A minibinder against a Burkholderiales glyoxalase

The surface of interest on this Burkholderiales glyoxalase begins with a loop near the N-terminus and the strand that follows it, and extends over neighbouring strands to a short helix and loop. The binder is a 76-residue miniprotein. All structures and binding outcomes described here are computed predictions, not measurements.

Target sequence: MDSARRGAEARAFVPASDFARSQQFYLDLGFAREFAQADLAGFRLGSTAFLLQNFHVPEHTANFQMHLTLADLDGFWAKLQRDSLAERYGVRAEPPSVKPWGLKDMVLFDPSGVLWRIAQRLELPT

Starting binder sequence: MSSLEKAKEVVKENIEELRKIFDMDEEDFEEVLEQVYELLEDYYYSNGGGFFNFAITYEDEDGNELIAFFSPKFEN

Co-folded model of the target and the binder:
Amino acid sequence: MDSARRGAEARAFVPASDFARSQQFYLDLGFAREFAQADLAGFRLGSTAFLLQNFHVPEHTANFQMHLTLADLDGFWAKLQRDSLAERYGVRAEPPSVKPWGLKDMVLFDPSGVLWRIAQRLELPT
Amino acid sequence: MSSLEKAKEVVKENIEELRKIFDMDEEDFEEVLEQVYELLEDYYYSNGGGFFNFAITYEDEDGNELIAFFSPKFEN
């Protein structure tokens, strides 16, 4: 039994300069939208969850980074390319690269300038 | 004291106040505090300072969802 208790949870706010556009972006990425209100929406993918806020101040997005760990990063990248998602939203994306110590990661900006570091832990030889 | 440690102290004091307002039990308080510390650490080591916003939600005995917002500032 590993269902999370719903009593208390803490989640980061992620800004949006265009709230509707950002919501669609995260849906297209594969996040589930747990709820949506006029100025706030909840998103979840695996163990990563956040609150998208209809509010944008440059100070909030300066050096703002989010992290996501996936089981299949190459599949995620392939889907992003098939959907032309980065081009459709006019955002920068950098492809997965393997690090010497068994990490594979990529970078994706959201439409408001939030940087996502998306990673997969690789199995290491023992 | 580092700015991360200062931010954790301020946030803990605020969440202790929140615990009273939400009538949050000790288990829920400890779980959310741990989650908040993880959020602060991730932000601090990924960024060079500035504003970080987060929210705490709590479902009370009557099924009402309560929410509180926080904006700690990291000083260099």

Each step applies its swaps to the parent sequence, the leading binder at that point, and is judged against it.

Step 1 makes D42L in the binder's second helix and N53R in a loop. The starting binder has no reliable placement on the target, so neither old residue has assignable contacts. Predicted affinity rises sharply, and both swaps are kept. L42 rests against target M66 and H67, while R53 lies on target F13 and hydrogen-bonds to target Q53. Removing a charge from the helix face and adding a longer loop side chain may both help.

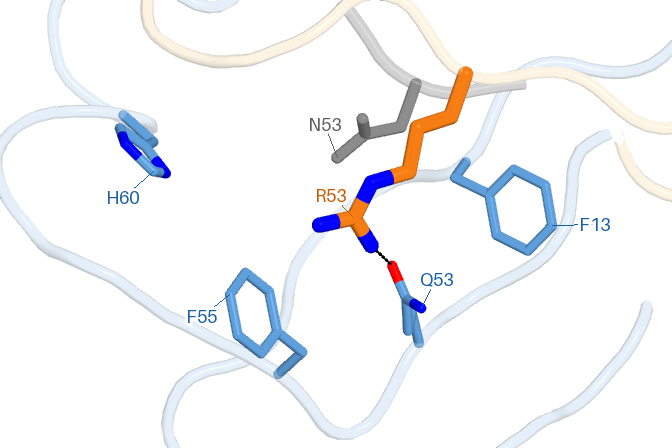
N53R beside target F13, Q53, F55 and H60, with the old side chain gray, the new one orange and target residues blue. Dashes in these pictures mark polar contacts in a single prediction; the text counts only contacts that most of the models share.

Step 2 pairs S46G in the second helix with I56Q in the first strand. S46 contacts target Q65, and I56 grazes target E9 and A10. Predicted affinity falls steeply, and the parent sequence stands. The variant cannot be placed reliably; glycine may loosen the helix, or glutamine may be too polar for the strand position.

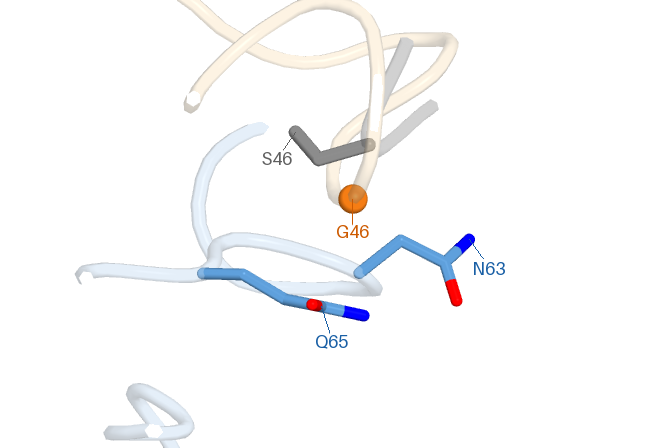
S46G with target N63 and Q65.

Step 3 combines V36T in the second helix, R53H, and A55F in the first strand. V36 lightly touches target A10, R53 engages target F13 and Q53, and A55 meets F13 while its backbone pairs with that of target R11. The result is a large fall in predicted affinity, and the swaps are dropped. No dependable complex emerges, possibly because phenylalanine crowds the paired strands or histidine lacks arginine's reach.

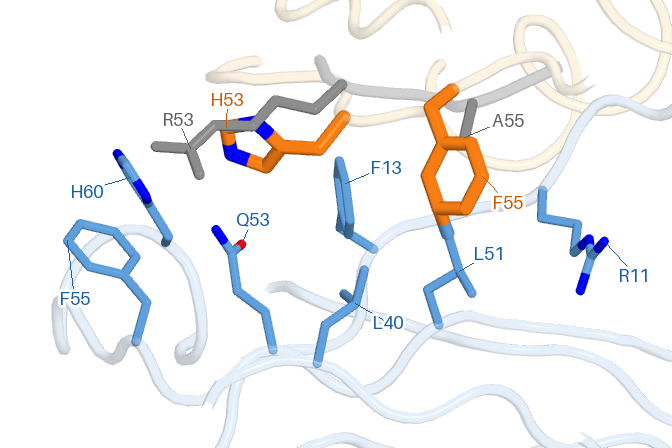
A55F and R53H near target R11, F13, L51 and Q53.

Step 4 makes Q35Y and V36F in the second helix. Q35 hydrogen-bonds to the backbone of target A8 and A10 and contacts target E9, while V36 just reaches A10. Predicted affinity falls far below that of the parent sequence, which stays. The binder's position becomes uncertain, suggesting that there is too little room for two aromatic rings so near the target backbone.

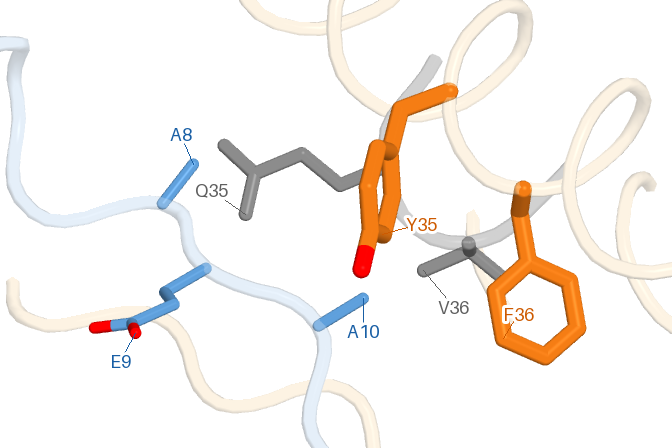
Q35Y and V36F with target A8, E9 and A10.

In step 5, V36F accompanies L39I. V36 skims target A10, and L39, a helical turn away, lies across target A10, R11 and A12. Predicted affinity falls sharply, and neither swap is kept. The model finds no settled arrangement. Crowding by F36, shared with the previous step, is a plausible cause, although that swap is not tested alone.

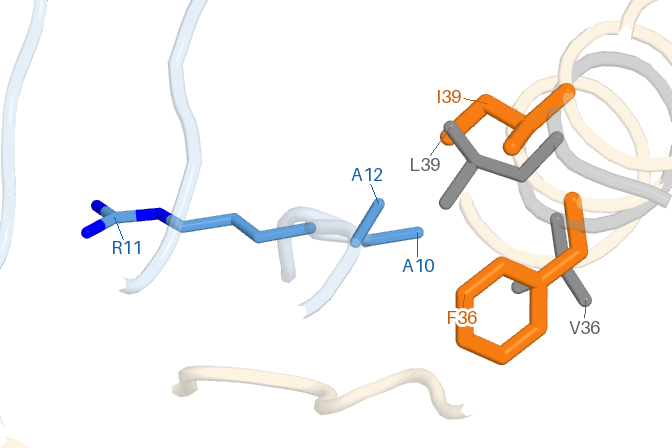
L39I and V36F beside target A10, R11 and A12.

Step 6 joins L39V to D60Y in the first strand. L39 covers target A10 to A12, whereas D60 has no consistent partner on the target. A steep fall in predicted affinity leaves the parent sequence unchanged. The new contacts are unresolved; valine is shorter than leucine and less suited to a helix, but the tyrosine may also contribute.

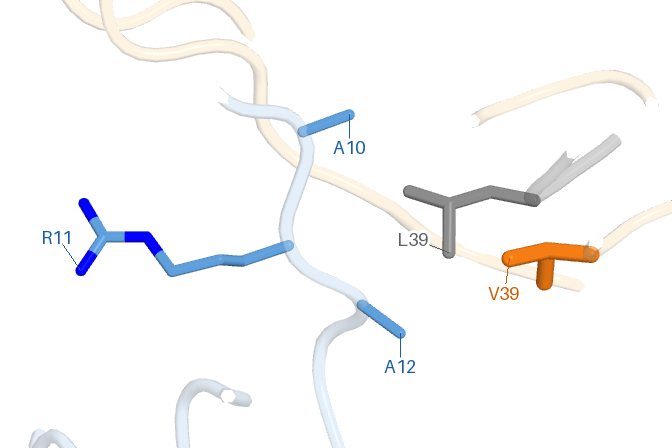
L39V with target A10, R11 and A12.

Step 7 tries L39A, at the same contact with target A10 to A12, and G50A, at a loop glycine that brushes target H60. Predicted affinity falls by a wide margin, and the pair is discarded. Placement is again unreliable. Alanine probably gives up leucine's nonpolar coverage, and the loop may need glycine's flexibility.

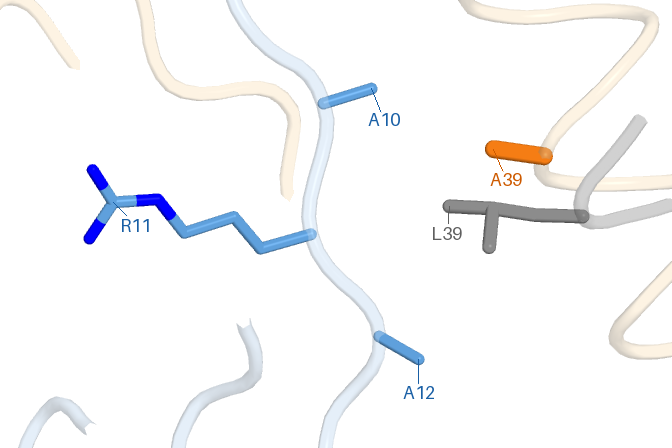
L39A laid onto the pose of the parent sequence, with target A10, R11 and A12.

Step 8 makes V32T and L39Q in the second helix, where V32 lies against target A8 to A10 and L39 against target A10 to A12. Predicted affinity falls heavily, so the parent sequence remains. No clear binding mode appears. Both swaps add polar groups to a face that probably suits the target's alanines better when nonpolar.

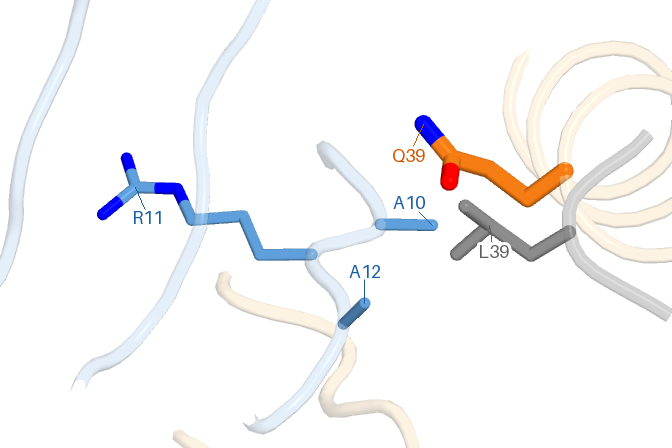
L39Q near target A10, R11 and A12.

Step 9 introduces R19Q in the first helix, D28E in the second helix and F69R in the second strand. R19 has no lasting target contact, D28 forms a salt bridge with target R5, and F69 touches target F13 and L40. Predicted affinity rises, and all three swaps carry forward. Q19 stays off the interface, E28 keeps the bridge and also lies along R5, and R69 retains only F13. Binder T57 and E65 gain a hydrogen bond and a salt bridge, respectively, to target R11, while binder Q35 loses its bond to target A8. Glutamate's extra reach may help, but the contributions cannot be separated.

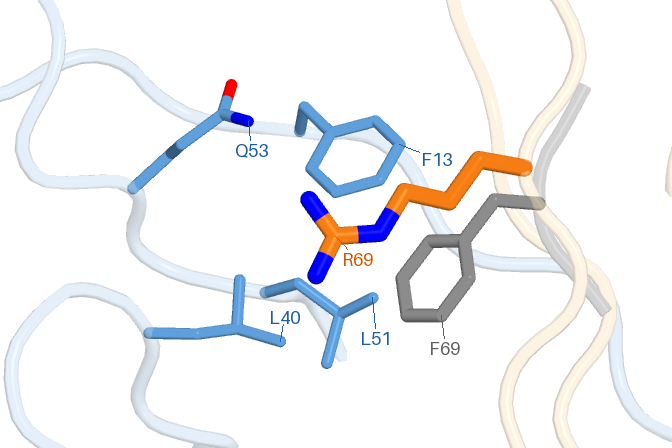
F69R with target F13, L40, L51 and Q53.

Step 10 combines R53P with I56V. R53 engages target F13 and Q53, and I56 rests on target A10. Predicted affinity falls, and the swaps are set aside. P53 touches target F64 instead, V56 only skims target A8 to A10, and binder L42 leaves target M66. The lost hydrogen bond and looser packing are likely reasons.

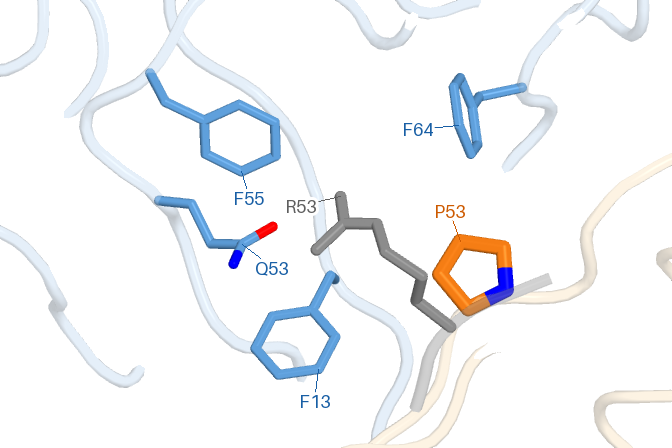
R53P with target F13, Q53, F55 and F64.

Step 11 makes G50K and A55D. G50 grazes target H60, and A55 pairs with the backbone of target R11 beside target F13. The parent sequence is retained after a large fall in predicted affinity. Both new residues keep those contacts, and D55 adds target L51, but binder L39 and T57 lose their packing against R11. Placing a carboxylate beside the nonpolar F13 and L51 is probably costly.

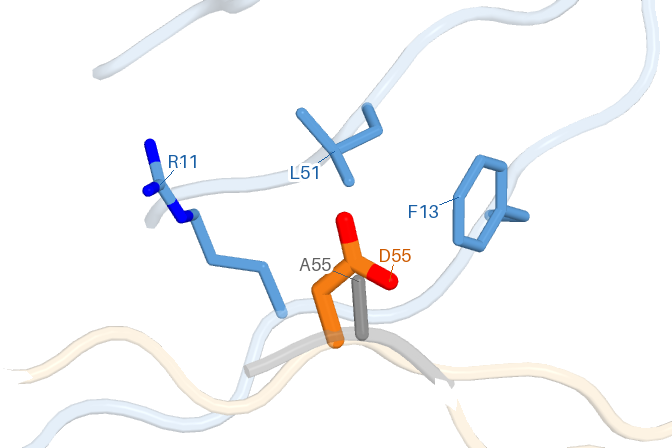
A55D beside target R11, F13 and L51.

Step 12 alters the second helix with E28Q, L39I and L42M. E28 bridges to target R5, L39 covers target A10 to A12, and L42 meets target Q65 to H67. Predicted affinity falls, and none is adopted. Q28 loses the salt bridge and merely brushes target R6, M42 keeps M66 and H67, and I39 keeps leucine's partners. The lost charge pair may explain the fall. That I39 can hold these contacts also points toward V36F as the larger problem in step 5.

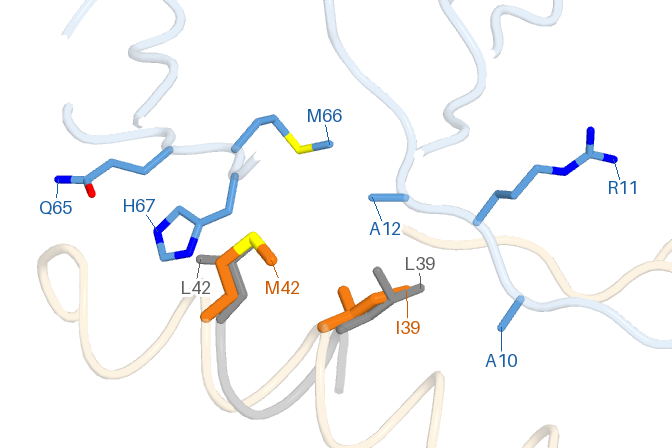
L39I and L42M with target A10 to A12 and Q65 to H67.

Step 13 pairs G49S in the loop with E65I in the second strand. G49 lightly touches target E59, H60 and N63, and E65 forms a salt bridge with target R11. Predicted affinity rises, making this the parent sequence. S49 hydrogen-bonds to the backbone of target E59, and I65 settles against target F35. Either gain may outweigh the loss of the salt bridge and of binder F51's contact with target H60.

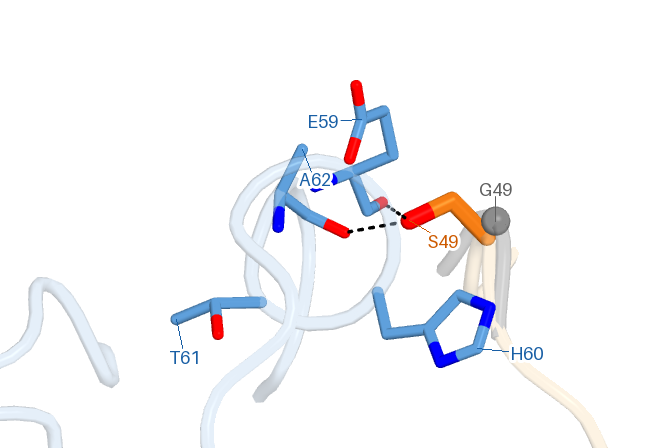
G49S near target E59, H60, T61 and A62.

Step 14 makes F54Q and E59F in the first strand. F54 skims target R11 and F13, and binder E59 shares a backbone hydrogen bond with target G7. A fall in predicted affinity follows, and both are dropped. Q54 makes only glancing contacts, while F59 lies on target R6 and F35 without the backbone bond. Binder S49 also loses its hydrogen bond. These losses may outweigh the contacts gained elsewhere, although the balance is unclear.

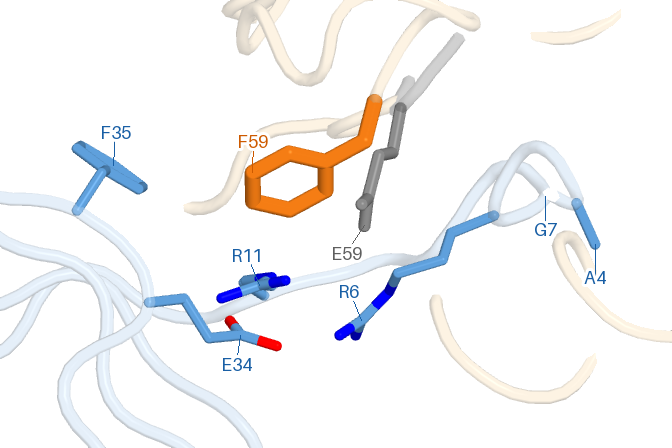
E59F near target R6, G7, R11 and F35.

Step 15 combines V32E, Q35R and A55K. V32 contacts target A8, Q35 touches target E9 and bonds to the backbone of target A10, and A55 sits at target R11 and F13. Predicted affinity falls sharply, and the parent sequence holds. The variant has no trustworthy placement, perhaps because long charged side chains fit poorly at these close contacts.

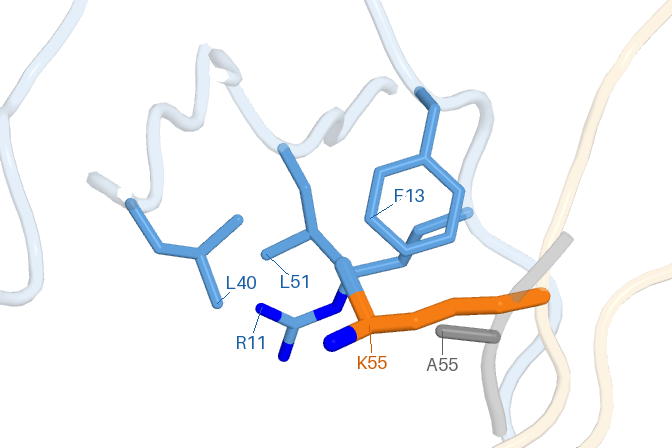
A55K with target R11, F13, L40 and L51.

Step 16 changes two strand neighbours with A55V and I56N. A55 pairs with target R11 and touches target F13, while I56 lies on target E9 and A10. Predicted affinity falls steeply, and neither swap survives. The complex is poorly defined; valine may be too bulky, or asparagine may weaken the strand and its nonpolar contact.

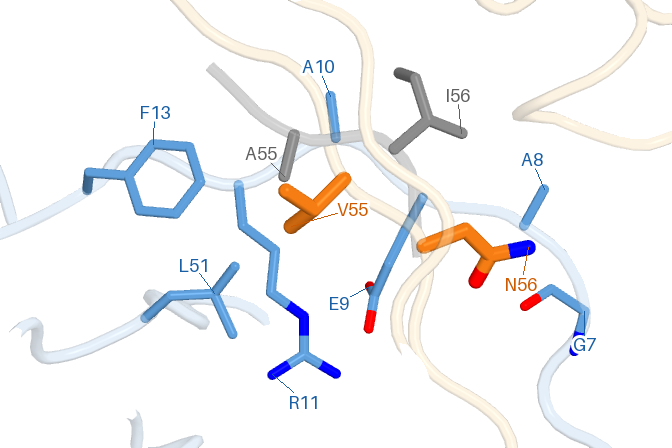
A55V and I56N laid onto the pose of the parent sequence, with target G7 to R11, F13 and L51.

Step 17 makes V36A in the second helix and Y58L in the first strand. V36 just reaches target A10, and Y58 rests on target G7 and A8. Predicted affinity rises, and both swaps are kept. A36 still grazes A10, and L58 retains A8. Binder E28 gains a hydrogen bond to the A8 backbone, and binder V32 and Y43 reach target E9 and F64, respectively, though binder L39 and L42 lose some contacts. Smaller side chains may let the helix settle more favourably along the target strand.

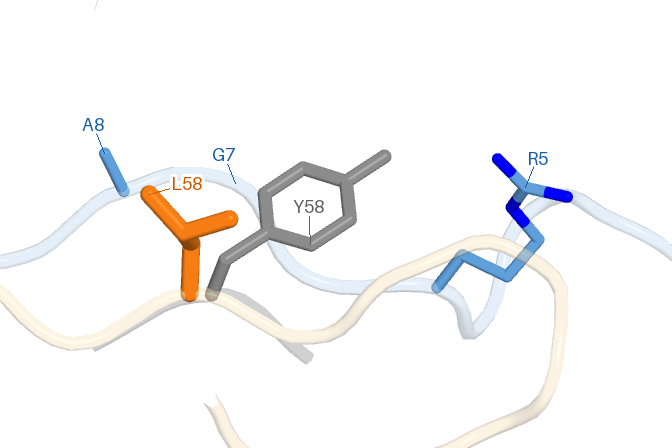
Y58L beside target R5, G7 and A8.

Step 18 pairs I56V with T57V. I56 contacts target A10, while T57 pairs with the backbone of target E9, hydrogen-bonds to target R11 and lies against R11 and target L51. Predicted affinity falls, leaving the parent sequence in place. V57 keeps the backbone pairing and packing but loses the bond to R11, and V56 makes only light contact. The missing hydroxyl and the shorter side chain at position 56 are both plausible causes.

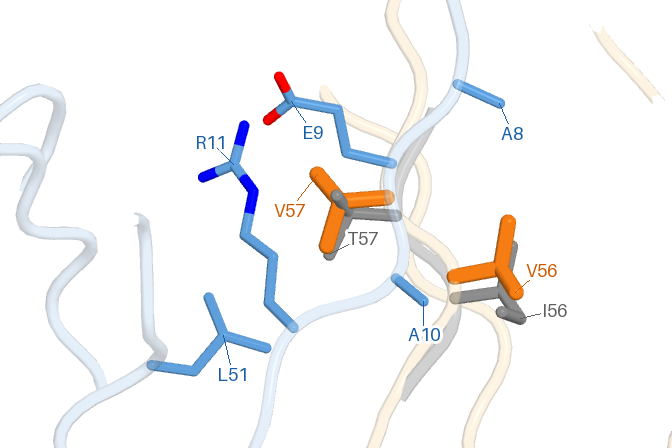
T57V and I56V with target A8 to R11 and L51.

The best design is the product of step 17, with predicted affinity far above that of the start. It carries R19Q, D28E, V36A, D42L, G49S, N53R, Y58L, E65I and F69R.

Final binder sequence: MSSLEKAKEVVKENIEELQKIFDMDEEEFEEVLEQAYELLELYYYSNGSGFFRFAITLEDEDGNILIARFSPKFEN

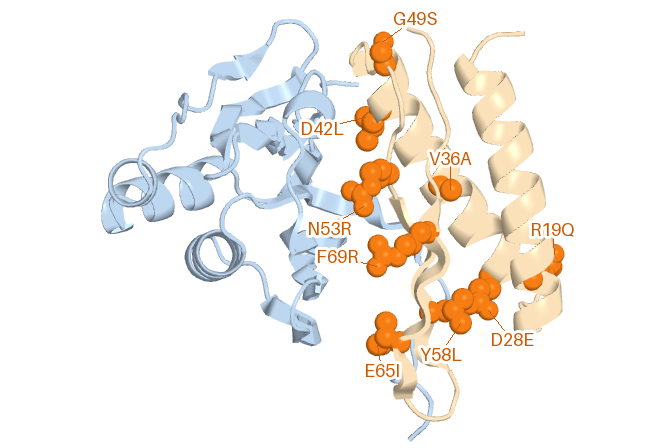
The whole final complex, with the target pale blue, the binder pale orange and side chains that differ from the start as orange spheres.

The predictions favour a binder that pairs a strand with the target's first strand and lays a helix alongside it. The backbones of binder T57, A55 and R53 bond to target E9, R11 and F13, respectively. Because swaps always come in groups, individual side-chain preferences are inferred. Along this part of the binder, they point to arginine at 53 to reach target Q53, a small alanine at 55, isoleucine at 56 over target A10, and threonine at 57 to bond to target R11. Binder L58 covers target A8, and binder E59 forms a salt bridge with target R6.

On the binder's helix, the favoured pattern is glutamate at 28, nonpolar valine at 32, glutamine at 35 to bond to the target backbone, a small residue at 36, and leucines at 39 and 42. Around the edges, binder Y43 and F52 meet target F64, binder S46 meets target Q65, and binder I65 and R69 cover target F35 and F13. The predictions disfavour designs with larger or charged residues at binder position 55, aromatic rings at 35 and 36, shorter or polar residues at 39 and 56, or polar residues at 32.